Designing a minibinder against a bacterial DUF5615 protein

The surface we are looking at belongs to a bacterial DUF5615 domain-containing protein. It takes in the side of a helix, a short strand with the loop leading into it, and the chain's C-terminal end. Every structure and every verdict on binding here came from computation, and nothing was measured.

The target sequence: MLLDEDSQAKHLVSLLKMAGHDVWTINEAGIGGALDDVVLDYAAQQGRVLLTRNCDDFLDLHQATPTHAGILAVYQDAEPAKNMSYQAIEIAIGNLETSGVPITNQFIVLNQWNY

The starting binder, 94 residues long: QSPRARRTAAAVERFADAARKYAGRPLSEEELAELMSLTNDAIVMAGDDDDLLVLLYEEGERHHPGSAENNLKFFPPRTLKKVERLVAERRAAQ

Predicted starting complex, target first:
């Protein structure tokens, strides 16, 4: 799993690693500040699912070139209290993995998997 | 028609075509994955468009009528809850 620059909060990284995920951040990969297409291409080359909050830009990239290891998008609400907590993100990923739904080549709105 | 609206219409059409193509028979793993992918793409492009979400649900149910398990395969769980509520509300308003 690769965490985009806007998704690499230290607490979220720790939570995902404690849950057993192989987590890399954009900064650990040495491509901090890279454009979104470079980030997605890097994740695809490494076979890593990309976690991002930059949802519309990565949706556009997915629509243009849908071949990648998967994109997990976390949309933010205008009301911050409605945003997914880090624990909700971890739960939603677990629910998605348990479901058997294909992640490869998908743009998945992770918010819909928090149940 | 805006480019986003055109992309949305295309995603809905691809889903509908696959739902019809695969109706009435068991699906291979590849066919199921394709249908789930097309369903997810259409739902993502529909976004907060409640009319489109209901249309996607009804089209999927029309060709793949089912249990909650079938709906779970095609719709993310929170999306499914929202759509089922929308459908119930619309029926109550008739």
């Amino acid at each position: 799993m690769l965490l985009d620059e806007d998704s690499q909060a230290k607490h979220l990284v720790s939570l995902l690693k404690m849950a057993g995920h192989d987590v890399w951040t954009i900064n650990e990969a040495g491509i901090g500040g890279a454009l979104d297409d470079v980030v997605l291409d890097y994740a695809a080359q490494q076979g890593r699912v990309l976690l991002t909050r930059n949802c519309d830009d990565f949706l556009d990239l997915h629509q243009a070139t849908p071949t990648h290891a998967g994109i997990l998008a976390v949309y933010q609400d205008a009301e911050p209290a409605k945003n997914m907590s880090y624990q909700a993100i971890e739960i939603a990923i677990g629910n998605l993995e348990t479901s058997g739904v294909p992640i490869t080549n998908q743009f998945i709105v992770l918010n819909q998997w928090n149940y | 028609q805006s480019p986003r609206a055109r992309r949305t219409a295309a995603a809905v059409e691809r889903f509908a075509d696959a739902a019809r193509k695969y109706a009435g028979r068991p699906l291979s793993e590849e066919e199921l994955a394709e249908l789930m992918s097309l369903t997810n793409d259409a739902i993502v492009m529909a976004g907060d468009d409640d009319d489109l979400l209901v249309l996607l649900y009804e089209e999927g149910e029309r060709h793949h009528p089912g249990s909650a398990e079938n709906n779970l395969k095609f719709f993310p769980p929170r999306t499914l809850k929202k759509v089922e509520r929308l459908v119930a509300e619309r029926r109550a308003a008739q």

The binder's second helix lay against the target's helix, loop and strand, while the start of its fourth helix met the C-terminal end. Each trial mutated the best binder so far, the incumbent, and was compared with it.

When N40Y was applied in the first trial, predicted binding weakened sharply. Binder Asn40, in the second helix, had hydrogen-bonded to the backbone of target Phe107. The tyrosine variant could not be placed reliably, suggesting that this spot suits a compact amide better than a bulky ring.

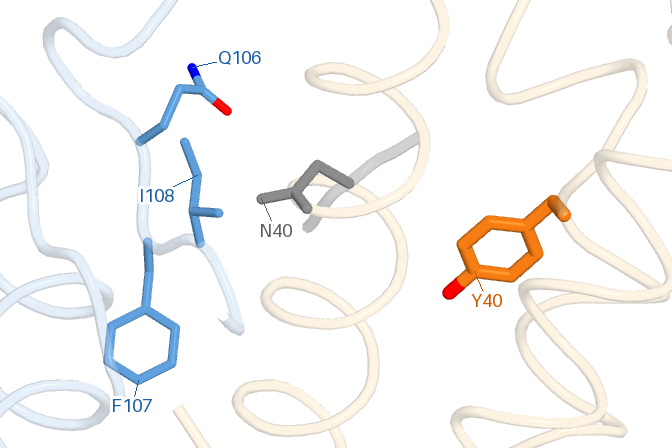
N40Y overlaid on the earlier pose, with the old side chain gray, the new one orange, and target Gln106, Phe107 and Ile108 blue. Here and below, any dashes link polar atoms that lie close in one sampled model; the text counts only contacts that most of the models share.

The computed call for R78E was a large loss. Binder Arg78, early in the fourth helix, had rested against target Gln112 and Asn114 and hydrogen-bonded to both backbones. Glutamate kept no lasting contact, and binder Thr79 lost its backbone bond to Gln112. A shorter, negative side chain apparently could not stand in for arginine.

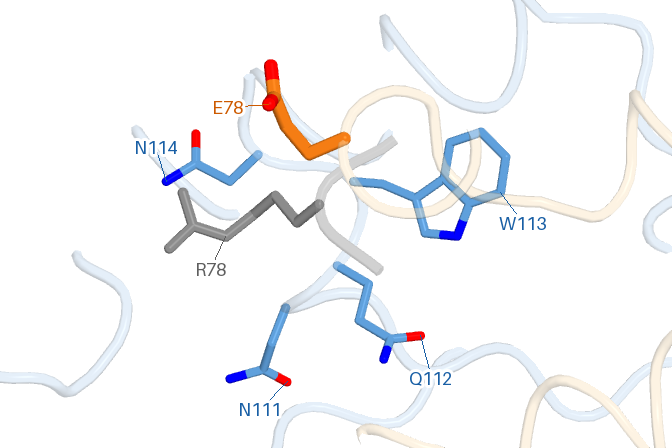
R78E beside target Gln112, Trp113 and Asn114.

The modelled interaction of the R7H+R78N variant suffered badly. Binder Arg7, in the first helix, had formed a salt bridge with target Asp60. Both arginines gave way to shorter, largely uncharged residues, and no dependable complex emerged. Either mutation could have been responsible.

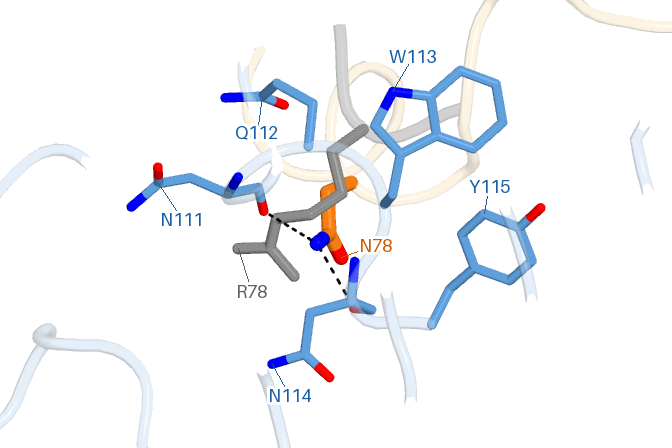
R78N with target residues Asn111 through Tyr115.

The A33E+M36L+P76G variant showed reduced predicted binding. Binder Glu33, like the alanine, held no contact. Binder Met36 had lain against target Val101 and Pro102, and binder Pro76 against target Gln112 and Trp113, but their replacements only grazed the surface. Backbone bonds to Gln112 vanished too, perhaps because flexible glycine loosened the approach to the fourth helix.

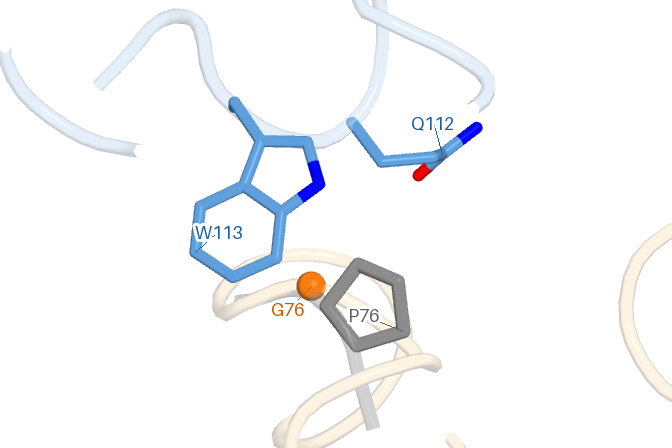
P76G next to target Gln112 and Trp113.

For predicted binding, R7L+S37G+P77Q was severely detrimental, and the binder's position became uncertain. It removed the charge that paired with target Asp60, put helix-weakening glycine near target Gln106, and replaced the proline ring nestled against target Trp113 and Tyr115. Their effects could not be separated.

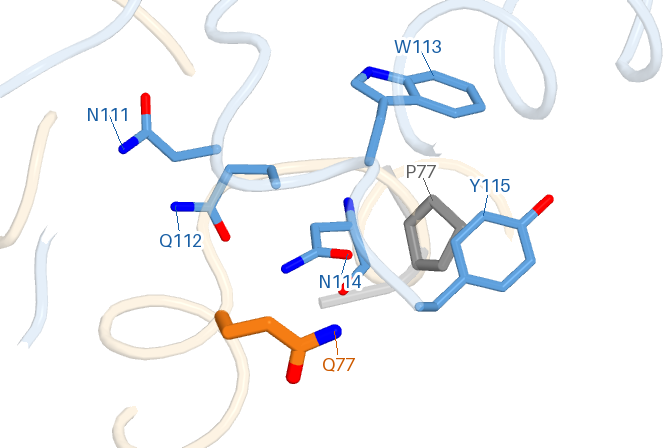
P77Q superimposed on the earlier pose, with target Asn111 through Tyr115.

Now, when it came to M36F+N40D+R78L, computed binding got worse. Binder Phe36 still covered target Val101 and Pro102 and reached Gln106. Binder Leu78 kept the backbone bond to target Gln112 but lost the one to Asn114. Binder Asp40, lacking asparagine's donor group, made no bond to target Phe107. The missing bonds may have outweighed the added packing.

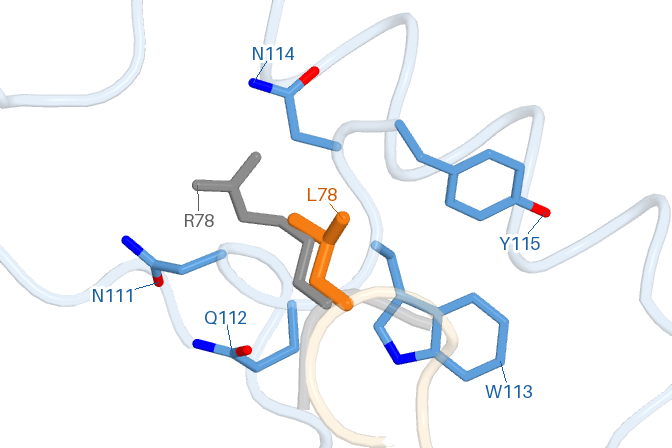
R78L among target residues Asn111 through Tyr115.

With M36A+D41G+M45K applied, binding was expected to weaken greatly, and no trustworthy arrangement was found. Binder Asp41 had hydrogen-bonded to target His62, and binder Met45 had leaned on target Leu59. Trimming two side chains and bringing a charge toward that leucine plausibly undermined the second helix's hold.

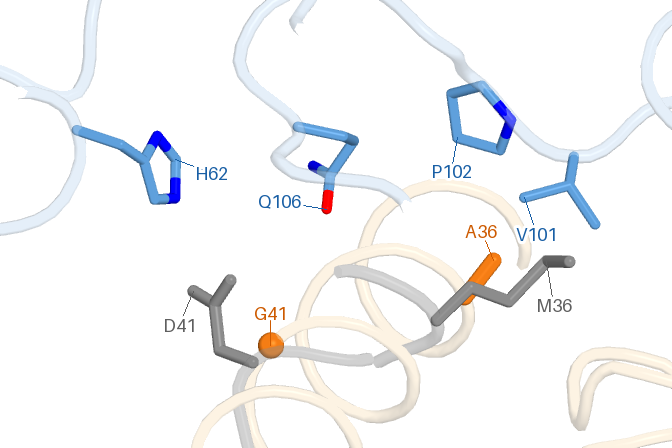
M36A and D41G with target His62, Val101, Pro102 and Gln106.

The predicted call for D41E+M45I was a heavy loss, again without a credible docked structure. The acid facing target His62 grew longer, and the hydrophobic residue facing target Leu59 became branched. Chemical class was preserved, so shape probably mattered at one or both positions.

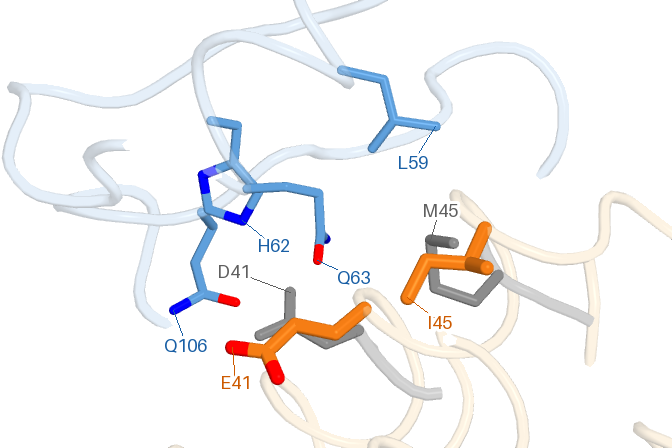
D41E and M45I overlaid on the earlier pose, near target Leu59, His62 and Gln63.

The computed interaction of the R7P+P76D variant suffered greatly, leaving its placement unresolved. Proline could not pair with target Asp60 and tends to disrupt helices, while aspartate put a charge where a ring had met target Trp113. Either could explain the result.

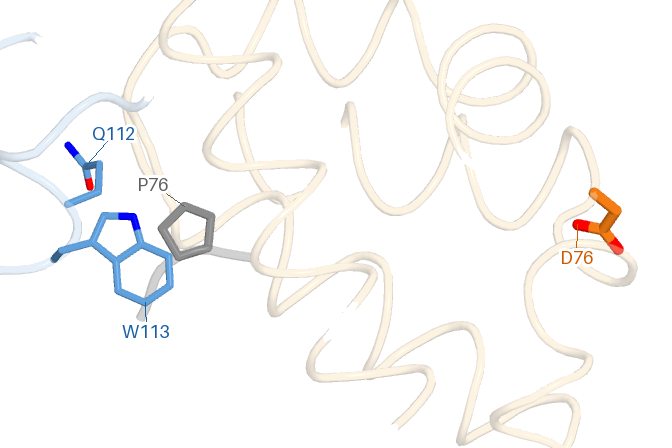
P76D laid over the earlier pose, beside target Gln112 and Trp113.

The F74M variant showed improved predicted binding and became the incumbent. Binder Phe74, in the loop before the fourth helix, had made no consistent contact, whereas methionine settled against target Val101, perhaps because its flexible chain fitted better. Binder Val44 traded target Leu59 for Val109, binder Met36 left Val101, and binder Arg78 lost its backbone bond to target Gln112.

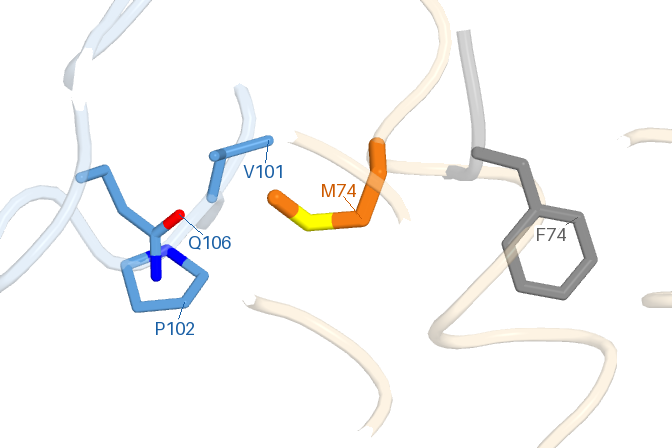
F74M with target Val101, Pro102 and Gln106.

For modelled binding, K21R+N70T was beneficial, and both mutations were carried forward. Neither binder position, one in the first helix and one in a loop, engaged the target before or after. Binder Ser37 gained a hydrogen bond to target Gln106, so the benefit was presumably indirect.

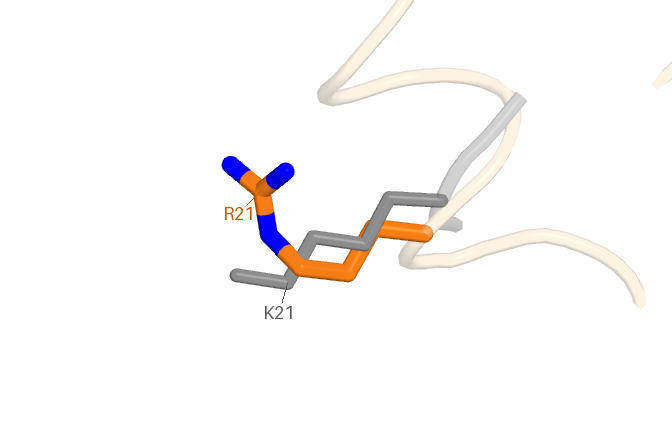
K21R, with no target residue near enough to draw.

As for T39L, predicted binding stayed about where it was, and the incumbent remained. Neither threonine nor leucine at this second-helix position contacted the target. Binder Ser37 lost its bond to target Gln106, apparently at little cost.

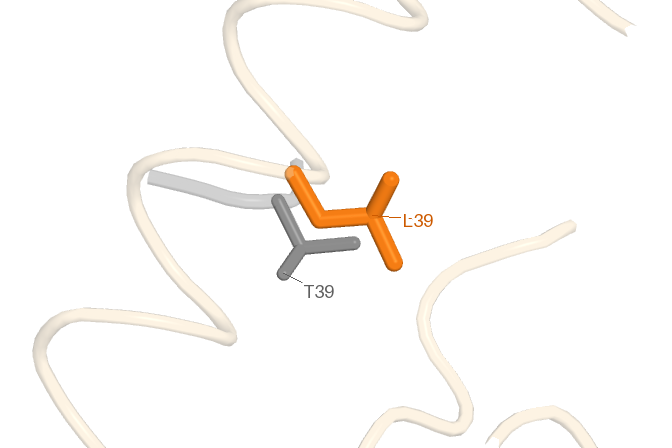
T39L, with no target residue within drawing range.

When S37A+T39L+E69A was applied, computed binding weakened. Binder Ala37 lacked the hydroxyl that had bonded to target Gln106, and positions 39 and 69 stayed off the interface. That bond had just disappeared harmlessly, so the contacts did not readily explain this loss.

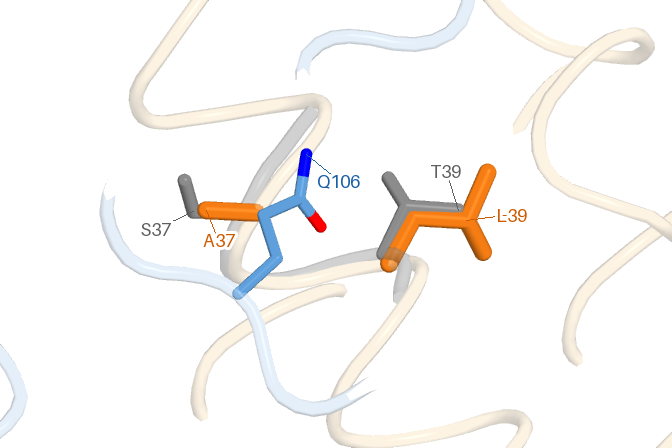
S37A and T39L near target Gln106.

The modelled call for N40L+R78Y+T79S was a steep loss, with no convincing placement. In the incumbent, binder Asn40 bonded to target Gln106 and the Phe107 backbone, which leucine's side chain cannot do. Binder Arg78 had bonded to target Asn114 and lain against Tyr115, while Thr79 only brushed target Gln112. The first two mutations were thus the likelier causes.

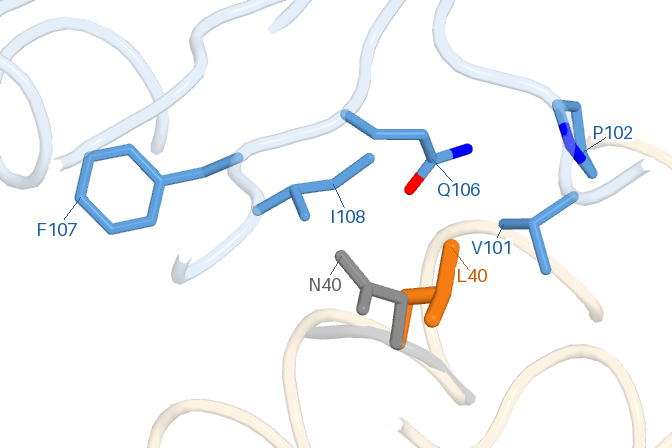
N40L with target Pro102, Gln106, Phe107 and Ile108.

The predicted interaction of the N71P variant was essentially unaffected, and it was not adopted. This binder loop position stayed clear of the target with either residue. Nearby Met74 gained contact with target Pro102, possibly because proline reshaped the loop.

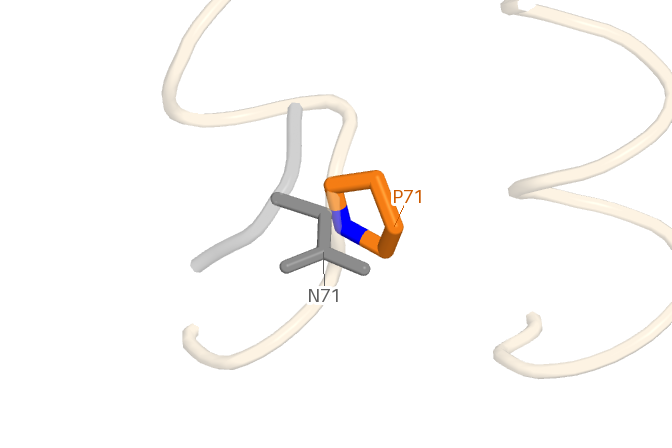
N71P, with no target residue close enough to show.

The S37A+T39L+N71P variant showed improved computed binding and became the incumbent. Binder Ala37 gave up the bond to target Gln106, and Leu39 and Pro71 made no contact. However, binder Met74 reached target Pro102, and binder Val44 regained target Leu59. T39L and N71P had each been neutral alone, and S37A+T39L had lost ground alongside E69A, so the gain seemed to depend on the combination.

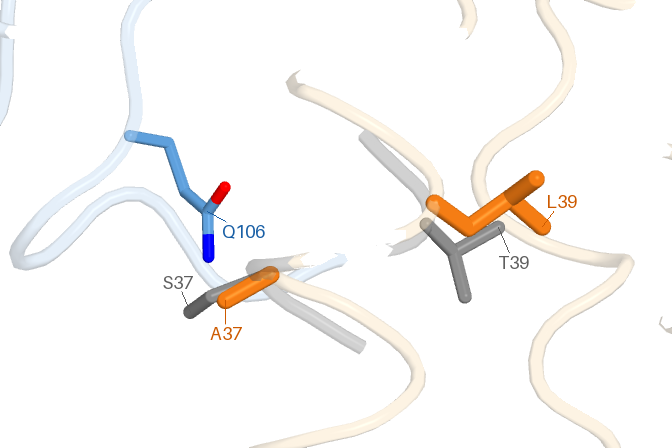
S37A and T39L alongside target Gln106.

For predicted binding, R7Y+P76F was strongly detrimental. Binder Arg7 had by now been hydrogen-bonding to target Gln63, and tyrosine lost that link. Binder Phe76 met target Val109 and Gln112 but left Trp113. The whole binder shifted and its Asn40 lost both hydrogen bonds, suggesting that one or both rings did not fit the original arrangement.

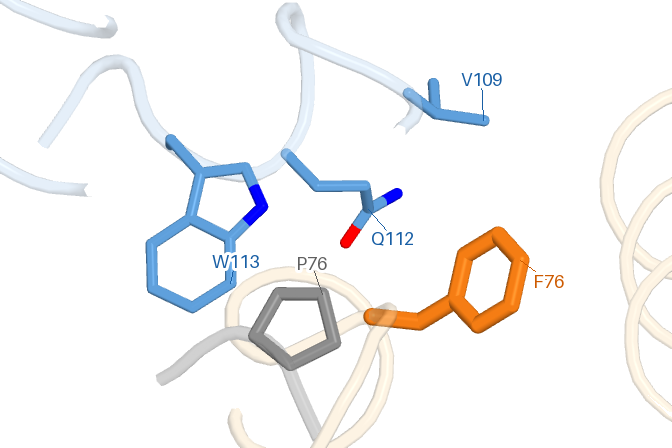
P76F with target Val109, Gln112 and Trp113.

Turning to R7K+P77R, modelled binding got worse. Binder Lys7 kept the bond to target Gln63 and added a salt bridge with Asp60. Binder Arg77 still touched target Tyr115 but lost Trp113, and neighbouring Arg78 lost its bond to target Asn114. That points toward the missing proline, though neither mutation was tried alone.

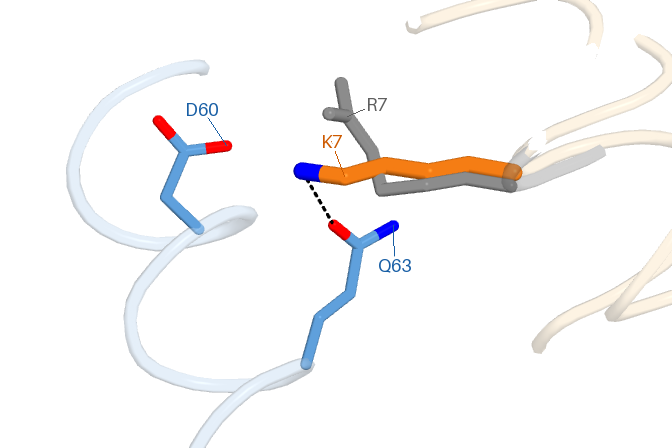
R7K facing target Asp60 and Gln63.

When M45S was applied, predicted binding weakened drastically. Binder Met45 had only skimmed target Leu59 and Gln63, and serine actually made a hydrogen bond to Gln63. Yet binder Val44 lost target Val109, and binder Lys73 and Met74 both lost target Val101. Despite contacts gained by binder Met36 and Arg78, methionine's long nonpolar chain seemed to seat the helix better.

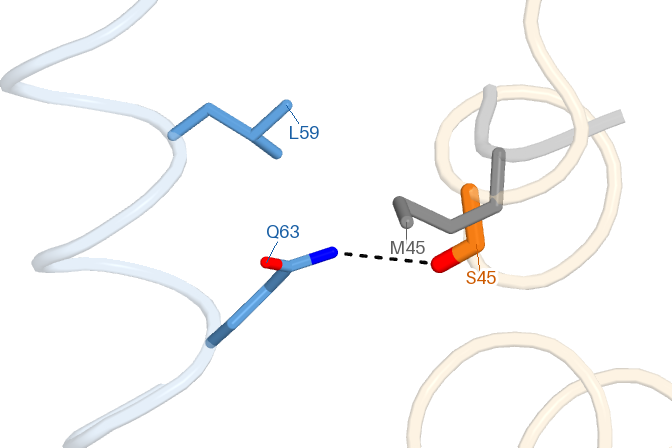
M45S beside target Leu59 and Gln63.

The best design overall carried K21R+S37A+T39L+N70T+N71P+F74M. Its modelled interface was confident, and it was predicted to bind far better than the start.

The final sequence: QSPRARRTAAAVERFADAARRYAGRPLSEEELAELMALLNDAIVMAGDDDDLLVLLYEEGERHHPGSAETPLKMFPPRTLKKVERLVAERRAAQ

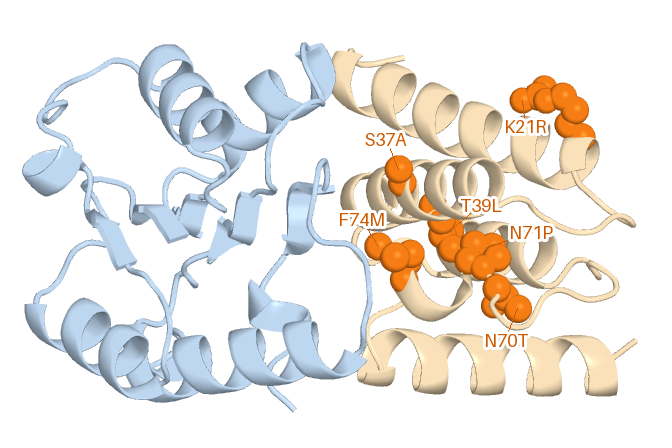
The final complex, with the target pale blue, the binder pale orange and side chains that differ from the start as orange spheres.

So what does this target want? The predictions favor a second helix with a small amide, Asn40, bonding to target Gln106 and the Phe107 backbone, and a short acid, Asp41, facing target His62. Around these they favor nonpolar packing: binder Val44 on target Leu59, Phe107 and Val109, Met36 on target Pro102, and a long, unbranched Met45 beside Leu59. The target's Val101 and Pro102 appear to suit a flexible methionine at binder position 74, with Lys73 also resting on Val101.

At the target's C-terminal end, the predictions favor binder Pro76 and Pro77 against Trp113, followed by Arg78 reaching the Asn114 backbone and Tyr115. Near target Asp60 and Gln63, they favor a long, positive residue at binder position 7. Support for positions 7, 36, 41, 76 and 77 came only from combined mutations, and Val44 and Lys73 were never varied.

The predictions argue most directly against a bulky ring at binder position 40, an acid at 78 and a small polar residue at 45. They also discourage trading packing for an extra polar bond: the gains came from keeping the original anchors while changing residues at and beyond the edge of the interface.